# Tuning an antibody against bone morphogenetic protein 3

The starting design is an antibody Fv that sits across a helical stretch and neighbouring strands of human bone morphogenetic protein 3. All structures and outcomes here are computed predictions, not experimental measurements.

Target: QWIEPRNCARRYLKVDFADIGWSEWIISPKSFDAYYCSGACQFPMPKSLKPSNHATIQSIVRAVGVVPGIPEPCCVPEKMSSLSILFFDENKNVVLKVYPNMTVESCACR

Starting design: VH: EVQLVQSGAEVKKPGSSVKVSCKASGGTFSILAISWVRQAPGQGLEWMGGINLILGTTNYAQKFQGRVTITADESTSTAYMELSSLRSEDTAVYYCARIDYSQATLGIWGQGTLVTVSS VL: NFMLTQPHSVSESPGKTVTISCTRSSGNIGSEDVYWYQQRPGSAPTTVIYRNSNRPSGVPDRFSGSIDSSSNSASLTISGLKTEDEADYYCQSLDSSLLRRVFGGGTKLTVL

The two are predicted to dock like this:
């Protein structure tokens, strides 16, 4: 069955630390919503795909077809947020570390 | 395929230290999380601790707290376990093991390093 | 801060079924995933069950894992026993309050 390519968008992904074998290092949280970006950045790119000027020009050059082998722009994270994780230090004290760029908030064509 | 190759057998005197290496090969930087497990002769498996290079943290079993240090060198894809103030009861085979991410288990093990502590 | 207790040894004839128990001393067995490792003499352990009941690729389907909340235990069941199954078997779980891997004491399986 043929299915049209989905446009670039944020897709749901829950990361459970036990699923990747990290349970022995993390007090909390046990899981978090990470999300990911996927989908097509096809010409013509609507504003909702948040193309950069470079991505717009690249898409046009590809569509015109005078330069062979130009790929579509990429669907990538635009805005990301941090995750706070609790650990034990070497003396078994509880410590907090903030890890930037753990959750995708929005996607864009770049 | 990822393989863990450990350093060779060692004979040590009580009160000394041993540093066992565990080198990952067969992949791009494959020691991101390494655990250490030992097994005394005729005994069961005993977890010692581990290192997670992505999180930048170590975790040690309380029994070994203060005597064990686990480190890693990303440039050589090698993890190390150093156990100090050795006693005869530290005689054991020491294994490194890596998380098998498809199963979230200790699925990739080194061949083991026999450390014998005797006077 | 719990222990996992396994029988020291079990034995059974080829073709038969054996069950190895793993009883948790405190807290609920179901609160953390249970893993099972096989170790032949002179060799490193290999995983035969992960996350209570899943088999890694290459492990025969005659190996199965289960959890029993009423007895607060996990079980490894090996059906159609073969002589190659003769090994030591260890259960393992996580103590999430202390972030420690806890191994059972091990069970020597003899295939007679």

Binder residues are marked heavy or light, and all others are the target's. Numbering runs sequentially along each chain.

The heavy chain gathers around the target's Trp22 and Trp25, with CDR-H2 reaching on to Phe87 and Tyr99. Target Glu24 lies between the chains, hydrogen-bonded to heavy Ser35 and Trp47 and salt-bridged to light Arg101. Nearby, light Leu99 rests on a largely hydrophobic patch.

## Heavy A33F and N59W

Heavy Ala33 lies against Trp25, while heavy Asn59 hydrogen-bonds to Lys92 and the Glu24 backbone. Would you call aromatic rings here beneficial, detrimental or neutral?

Strongly detrimental, in the prediction. No reliable pose emerges, perhaps because the rings crowd Trp25 while the asparagine's bonds are lost.

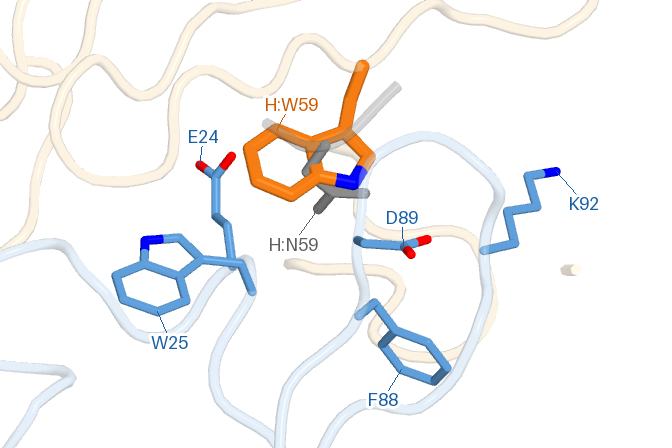
Heavy N59W near Glu24, Trp25 and Lys92, with the old side chain gray, the new one orange and target residues blue. In every panel, a dashed line is a polar contact in that particular model; only those that persist from model to model count as bonds in the text.

## Light D33F and L99Y

Light Asp33 has no steady partner, but light Leu99 touches Glu24, Trp25, Ile26, Ile27 and Phe88. Is this variant an improvement or a regression in predicted binding?

A regression. Light Tyr99 keeps most of the patch but loses Trp25, light Phe33 finds no lasting contact, and light Arg51 leaves Asp19. A flat ring may fit the patch less well than leucine, though either mutation could be responsible.

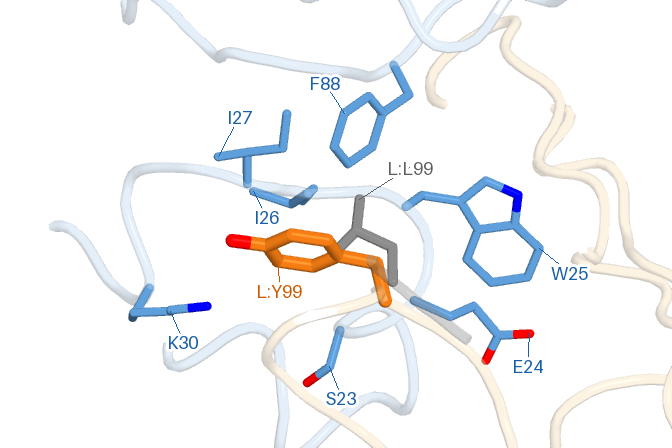
Light L99Y beside Glu24, Trp25, Ile26, Ile27 and Phe88.

## Heavy S35H, N52M and Y101V

In the heavy chain, Ser35 bonds to target Glu24, Asn52 meets target Trp25, and Tyr101 covers target Ile20 and Trp22. What is your verdict on replacing them: a help, a hindrance or neither?

A large predicted hindrance, with no dependable placement on the target. Histidine may be too big for the space beside Glu24, and valine too short to stand in for tyrosine.

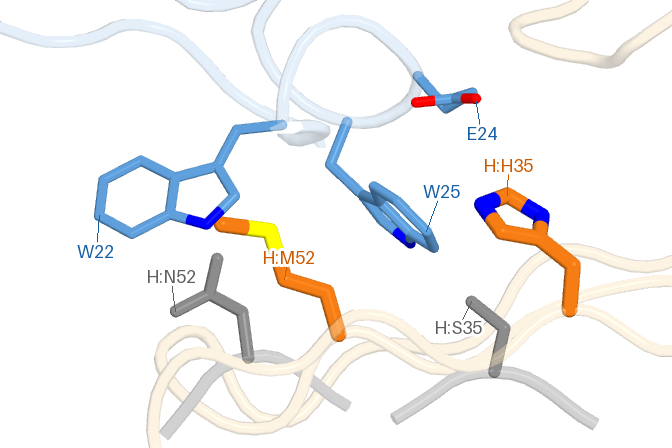
Heavy S35H and N52M near Trp22, Glu24 and Trp25.

## Heavy S35Y, T57W and Y101S

Heavy Ser35, a partner of Glu24, and heavy Thr57, against Trp25 and Phe87, both grow. Heavy Tyr101, on Ile20 and Trp22, shrinks. Is the binder likely to become stickier?

No, it is predicted to be far less sticky. The pose is too uncertain to read, but crowding around Glu24 and Trp25 is again plausible, as is lost cover for Trp22.

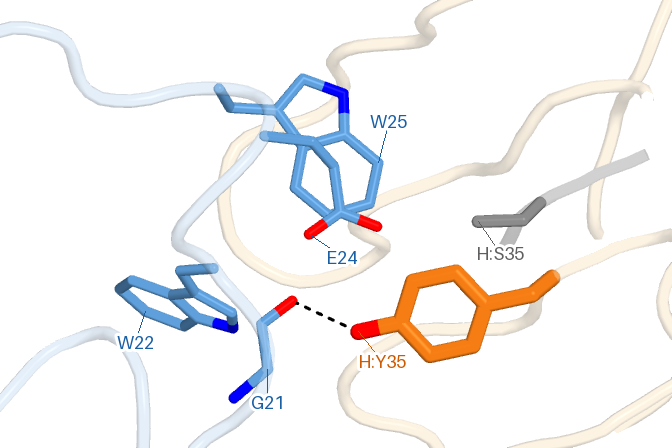
Heavy S35Y with Gly21, Trp22, Glu24 and Trp25.

## Heavy I34L, N52L and T58I

Heavy Asn52 rests on Trp25, which heavy Ile34 only grazes. Heavy Thr58 brushes Trp25, Phe88 and Glu90. Should we expect these mutations to increase affinity?

No real change is expected, so the starting design stays. Heavy Leu52 adds Trp22, heavy Ile58 meets Glu90, and heavy Tyr101 hydrogen-bonds to Trp22. Losses may offset this: heavy Trp47 drops its Glu24 bond, and heavy Leu55 leaves Trp22 and Phe87.

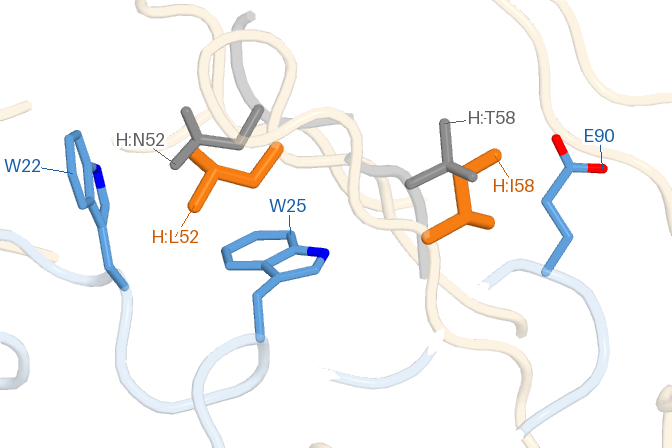
Heavy T58I and N52L with Trp22, Trp25 and Glu90.

## Heavy T58Y and light R101N

Heavy Thr58 only skims the target, whereas light Arg101 forms the salt bridge with Glu24. Could these mutations cost the binder some grip?

Yes, the modelled grip loosens greatly, and no convincing complex forms. Short, neutral asparagine cannot balance the charge of Glu24, a likely cause, although the new tyrosine may contribute.

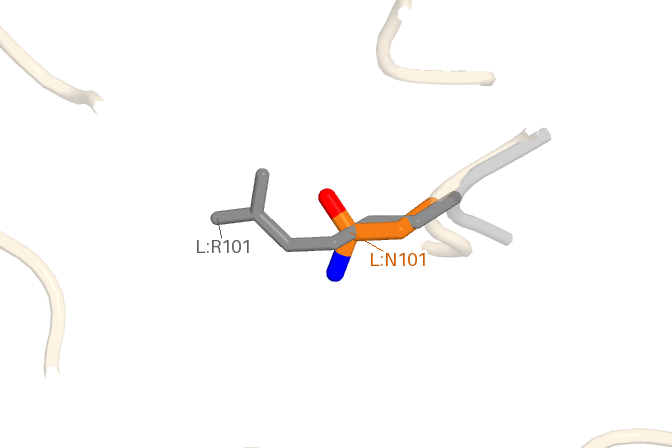
Light R101N, with the old binder laid onto the new pose.

## Heavy N52L and Y101H, light S96D

Heavy Asn52 contacts Trp25, heavy Tyr101 lies on Ile20 and Trp22, and light Ser96 just reaches Lys30. Is the combination beneficial, detrimental or neutral?

It is computed to be severely detrimental. With no trustworthy pose, contacts cannot explain why, and heavy N52L has already been tolerated in other company.

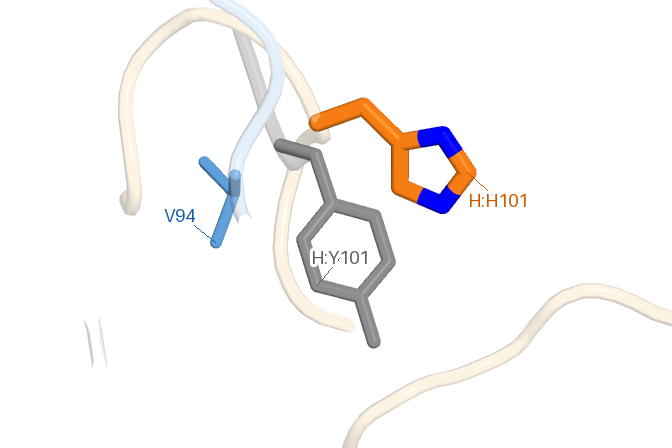
Heavy Y101H near target Val94, with the old binder overlaid on the new pose.

## Heavy Y101H and light L94H

Histidines replace heavy Tyr101, on Ile20 and Trp22, and light Leu94, on Ser23 and Glu24. Does predicted binding improve or regress?

It improves slightly, making this the best design so far. Heavy His101 keeps the tyrosine's packing and hydrogen-bonds to Trp22 and the Ile20 backbone. Light His94 retains only Ser23, and light Asp33 comes near the like-charged Asp19. A compact ring that both packs and bonds may suit the Trp22 site, though neither mutation is tested alone.

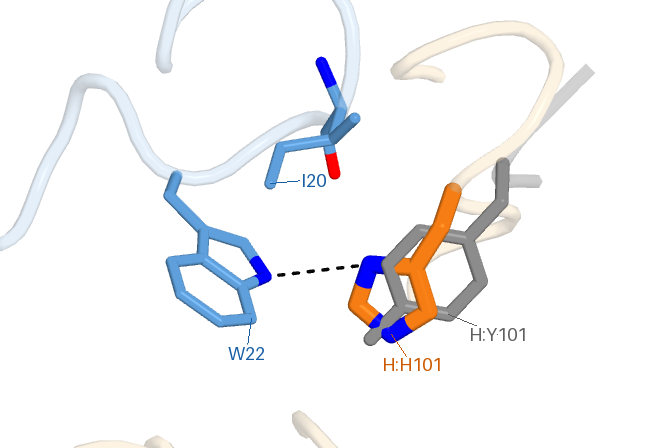
Heavy Y101H beside Ile20 and Trp22.

## Heavy I54A and T57I, light S96D

With both histidines carried forward, the mutations fall on heavy Ile54, against Trp22, heavy Thr57, against Trp25 and Phe87, and light Ser96, at the edge of Lys30. Is this variant likely to be stickier?

Yes, it is predicted to be stickier and becomes the best design so far. Heavy Ala54 still meets Trp22, heavy Ile57 keeps its packing and bonds through its backbone to Trp25, and light Asp96 salt-bridges Lys30.

Meanwhile heavy Leu55 loses Phe87, light His94 loses Ser23, and light Leu99 loses Trp25. A more hydrophobic residue among the aromatics, the new charge pair, or both may outweigh these losses.

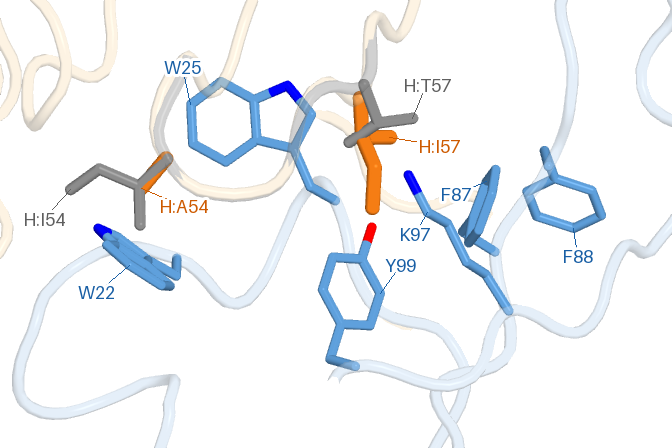
Heavy T57I and I54A among Trp22, Trp25, Phe87 and Tyr99.

## Heavy T105S and light R100E

Neither heavy Thr105 in CDR-H3 nor light Arg100 in CDR-L3 touches the target steadily. Would you expect affinity to rise?

Yes, an increase is expected, and both mutations join the best design so far. The contacts do not explain it: neither new residue engages the target, and hydrogen bonds disappear from heavy Ser35 to Glu24 and from light Arg51 to the Asp19 backbone. An effect on loop shape or overall charge is possible.

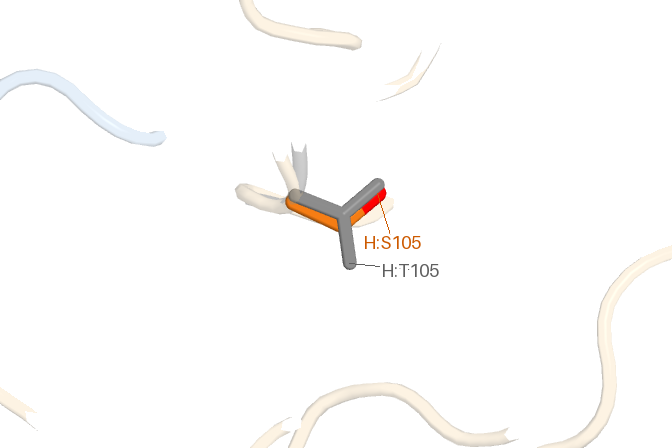
Heavy T105S, with no target residue near enough to draw.

## Heavy A33K, N52L and T58I

Heavy Ala33 sits against Trp25, heavy Asn52 now touches Trp22 as well as Trp25, and heavy Thr58 remains peripheral. Could changing them loosen the grip?

Yes, the predicted grip weakens drastically, leaving no credible pose. Heavy N52L and T58I were tolerated together earlier, so suspicion falls on the long, charged lysine beside Trp25, although the surrounding sequence has also changed.

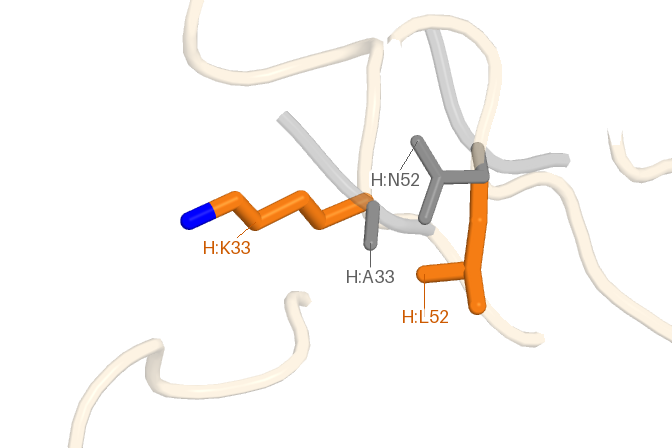
Heavy N52L and A33K, with the old binder superimposed on the new pose.

## Heavy L55M and H101I, light D96Q

Heavy Leu55 nestles among Trp22, Ile26 and Tyr99, heavy His101 touches and bonds to Trp22, and light Asp96 pairs with Lys30. Which word fits this variant: beneficial, detrimental or neutral?

Detrimental, as modelled. Heavy Met55 keeps Trp22 and its backbone bond to Tyr99 but loses Ile26, and heavy Ile101 only grazes the target. Light Gln96 trades the salt bridge for a hydrogen bond. Looser packing and the lost bond to Trp22 plausibly share the blame.

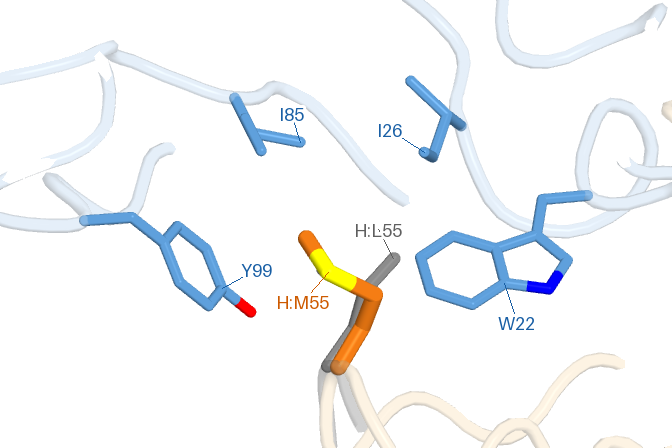
Heavy L55M with Trp22, Ile26, Ile85 and Tyr99.

## Heavy T58I and S102A, light E32D

Heavy Thr58 brushes Trp25, Phe88 and Glu90, heavy Ser102 skims Asp19, and light Glu32 has no regular partner. Are these mutations a help, a hindrance or neither?

Neither, really, in the prediction, and they are not kept. The new residues remain marginal. Heavy His101 lets go of Trp22 and light Arg51 loses a salt bridge to Asp19, suggesting that neither interaction is indispensable.

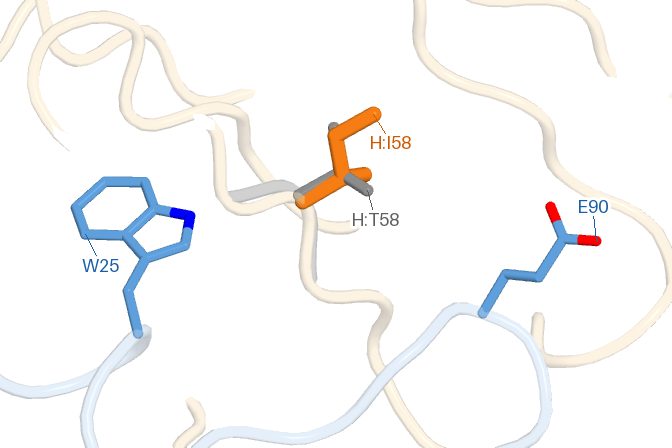
Heavy T58I near Trp25 and Glu90.

## Heavy S105T and light D96S

Both positions return to their starting residues. Heavy Ser105 has no steady contact, while light Asp96 holds the salt bridge to Lys30. Is the binder likely to get stickier?

No, predicted binding is about unchanged, and the best design so far stands. Heavy Thr105 stays off the target, light Ser96 scarcely reaches Lys30, and heavy Gln65 and light Arg51 rearrange their polar contacts. The Lys30 bridge may be worth little, as is common where water competes for charges.

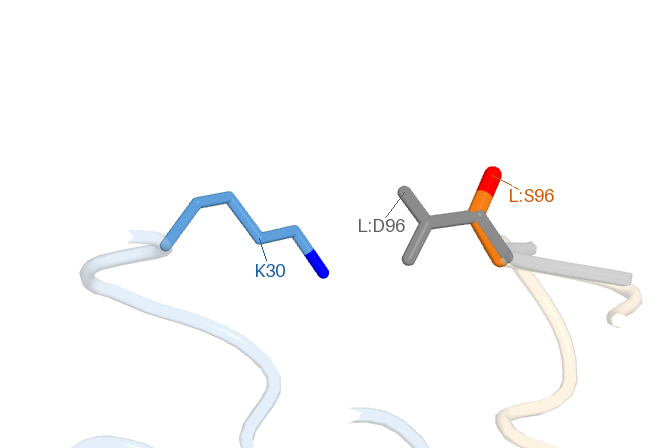
Light D96S beside Lys30.

## Heavy N52L and light D96S

Heavy Asn52 lies against Trp22 and Trp25, and light Asp96 pairs with Lys30. Is higher affinity expected from leucine and serine?

No, a slight decrease is expected. Heavy Leu52 touches the same tryptophans, light Ser96 has no lasting contact, and packing is lost elsewhere, including heavy Trp47 on Glu24 and heavy Leu55 on Ile26. Leucine seems to offer little over asparagine and may unsettle its neighbours.

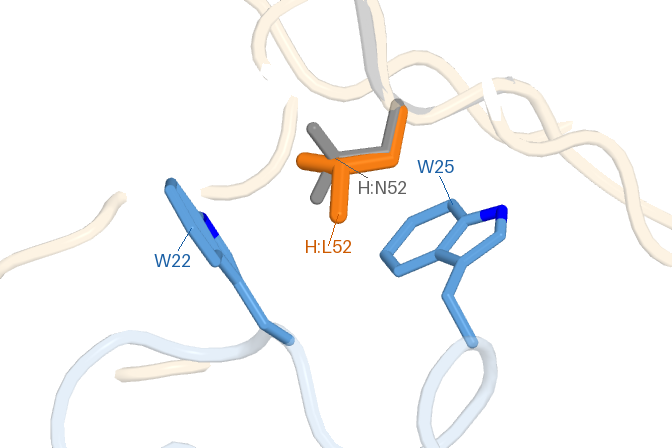
Heavy N52L with Trp22 and Trp25.

## Heavy G50Y and light L99N

Heavy Gly50 bonds through its backbone to Trp25, and light Leu99 covers Glu24, Ile26, Ile27 and Phe88. Might this pair of mutations cost some grip?

Yes, the computed grip loosens sharply, and the binder has no well-defined placement. Tyrosine may not fit where glycine lets the target approach so closely, and polar asparagine is probably a poor match for the hydrophobic patch.

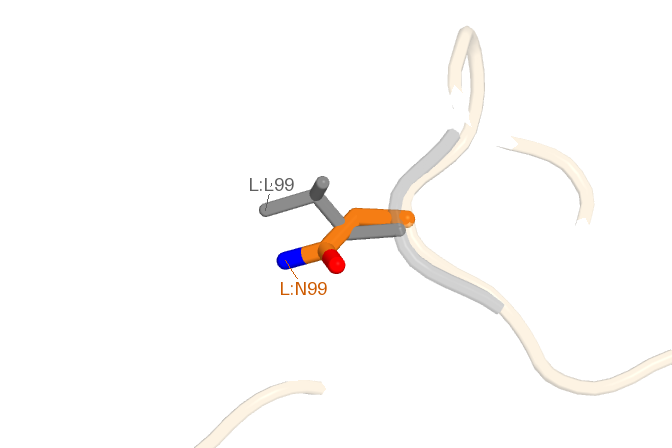
Light L99N, with the old binder aligned onto the new pose.

## Light N28S and S97T

Neither light Asn28 nor light Ser97 keeps a contact with the target. Would you label these mutations beneficial, detrimental or neutral?

Neutral, by prediction, and neither is carried forward. Light Thr97 just brushes Phe88, light Arg51 gains a bond to the Asp19 backbone, and heavy Trp47 slips off Glu24. Such mild changes at the rim probably matter little.

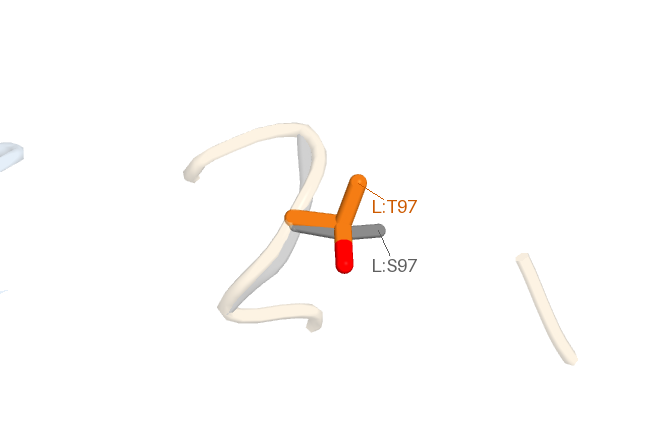
Light S97T, with no target residue within drawing range.

## Heavy I57T and A104N, light L99R

Heavy Ile57 engages Trp25 and Phe87, heavy Ala104 skims Ala18 through Gly21, and light Leu99 covers Glu24, Ile26, Ile27 and Phe88. Is this an improvement or a regression from the best design so far?

A large regression in predicted binding. Heavy Thr57 keeps only Phe87, heavy Asn104 stays marginal, and heavy His101 leaves Trp22. Light Arg99 bonds to the backbones of Ser23 and Ile26, but stops packing against Ile26 and Ile27 and brings positive charge near Lys30. The new hydrogen bonds apparently cannot repay the lost packing and added repulsion.

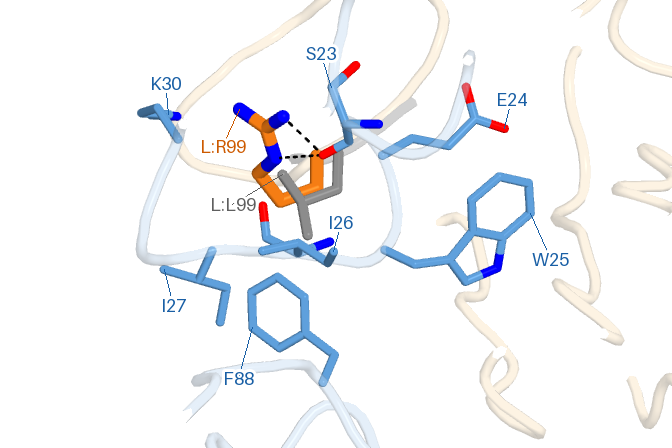
Light L99R among Ser23, Glu24, Ile26, Ile27, Lys30 and Phe88.

## The resulting design

The overall best carries heavy I54A, T57I, Y101H and T105S with light L94H, S96D and R100E. It is predicted to bind far better than the start, with a confidently modelled interface.

Final design: VH: EVQLVQSGAEVKKPGSSVKVSCKASGGTFSILAISWVRQAPGQGLEWMGGINLALGITNYAQKFQGRVTITADESTSTAYMELSSLRSEDTAVYYCARIDHSQASLGIWGQGTLVTVSS VL: NFMLTQPHSVSESPGKTVTISCTRSSGNIGSEDVYWYQQRPGSAPTTVIYRNSNRPSGVPDRFSGSIDSSSNSASLTISGLKTEDEADYYCQSHDDSLLERVFGGGTKLTVL

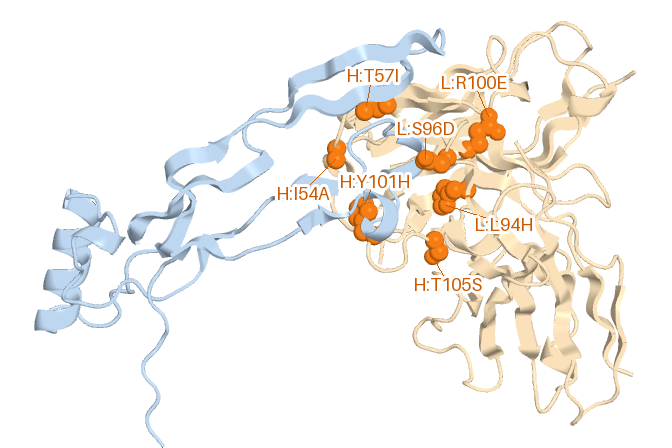
The whole final complex, with the target pale blue, the binder pale orange and side chains that differ from the start as orange spheres.

## What this target wants

The predictions favor close, mostly hydrophobic packing around Trp22 and Trp25 and along Ile26, Ile27, Phe87, Phe88 and Tyr99. Branched aliphatic side chains supply it at heavy Leu55, heavy Ile57, heavy Ile99 and light Leu99. Alanine suffices at heavy 54, and asparagine at heavy 52. At heavy 101, the favored designs carry a ring, histidine or tyrosine.

Among the polar contacts, they favor keeping light Arg101 opposite Glu24, and heavy Asn59 between the Glu24 backbone and Lys92. Aspartate at light 96 complements Lys30 but appears optional. Glutamate at light 100 may help indirectly, since its companion mutation was reversed in a variant that fared about the same.

They argue against enlarging the small residues at heavy 33, 35 and 50, putting aromatic, polar or positive side chains at light 99, and removing the charge that faces Glu24. Every variant combines mutations, so these preferences remain inferences about individual positions.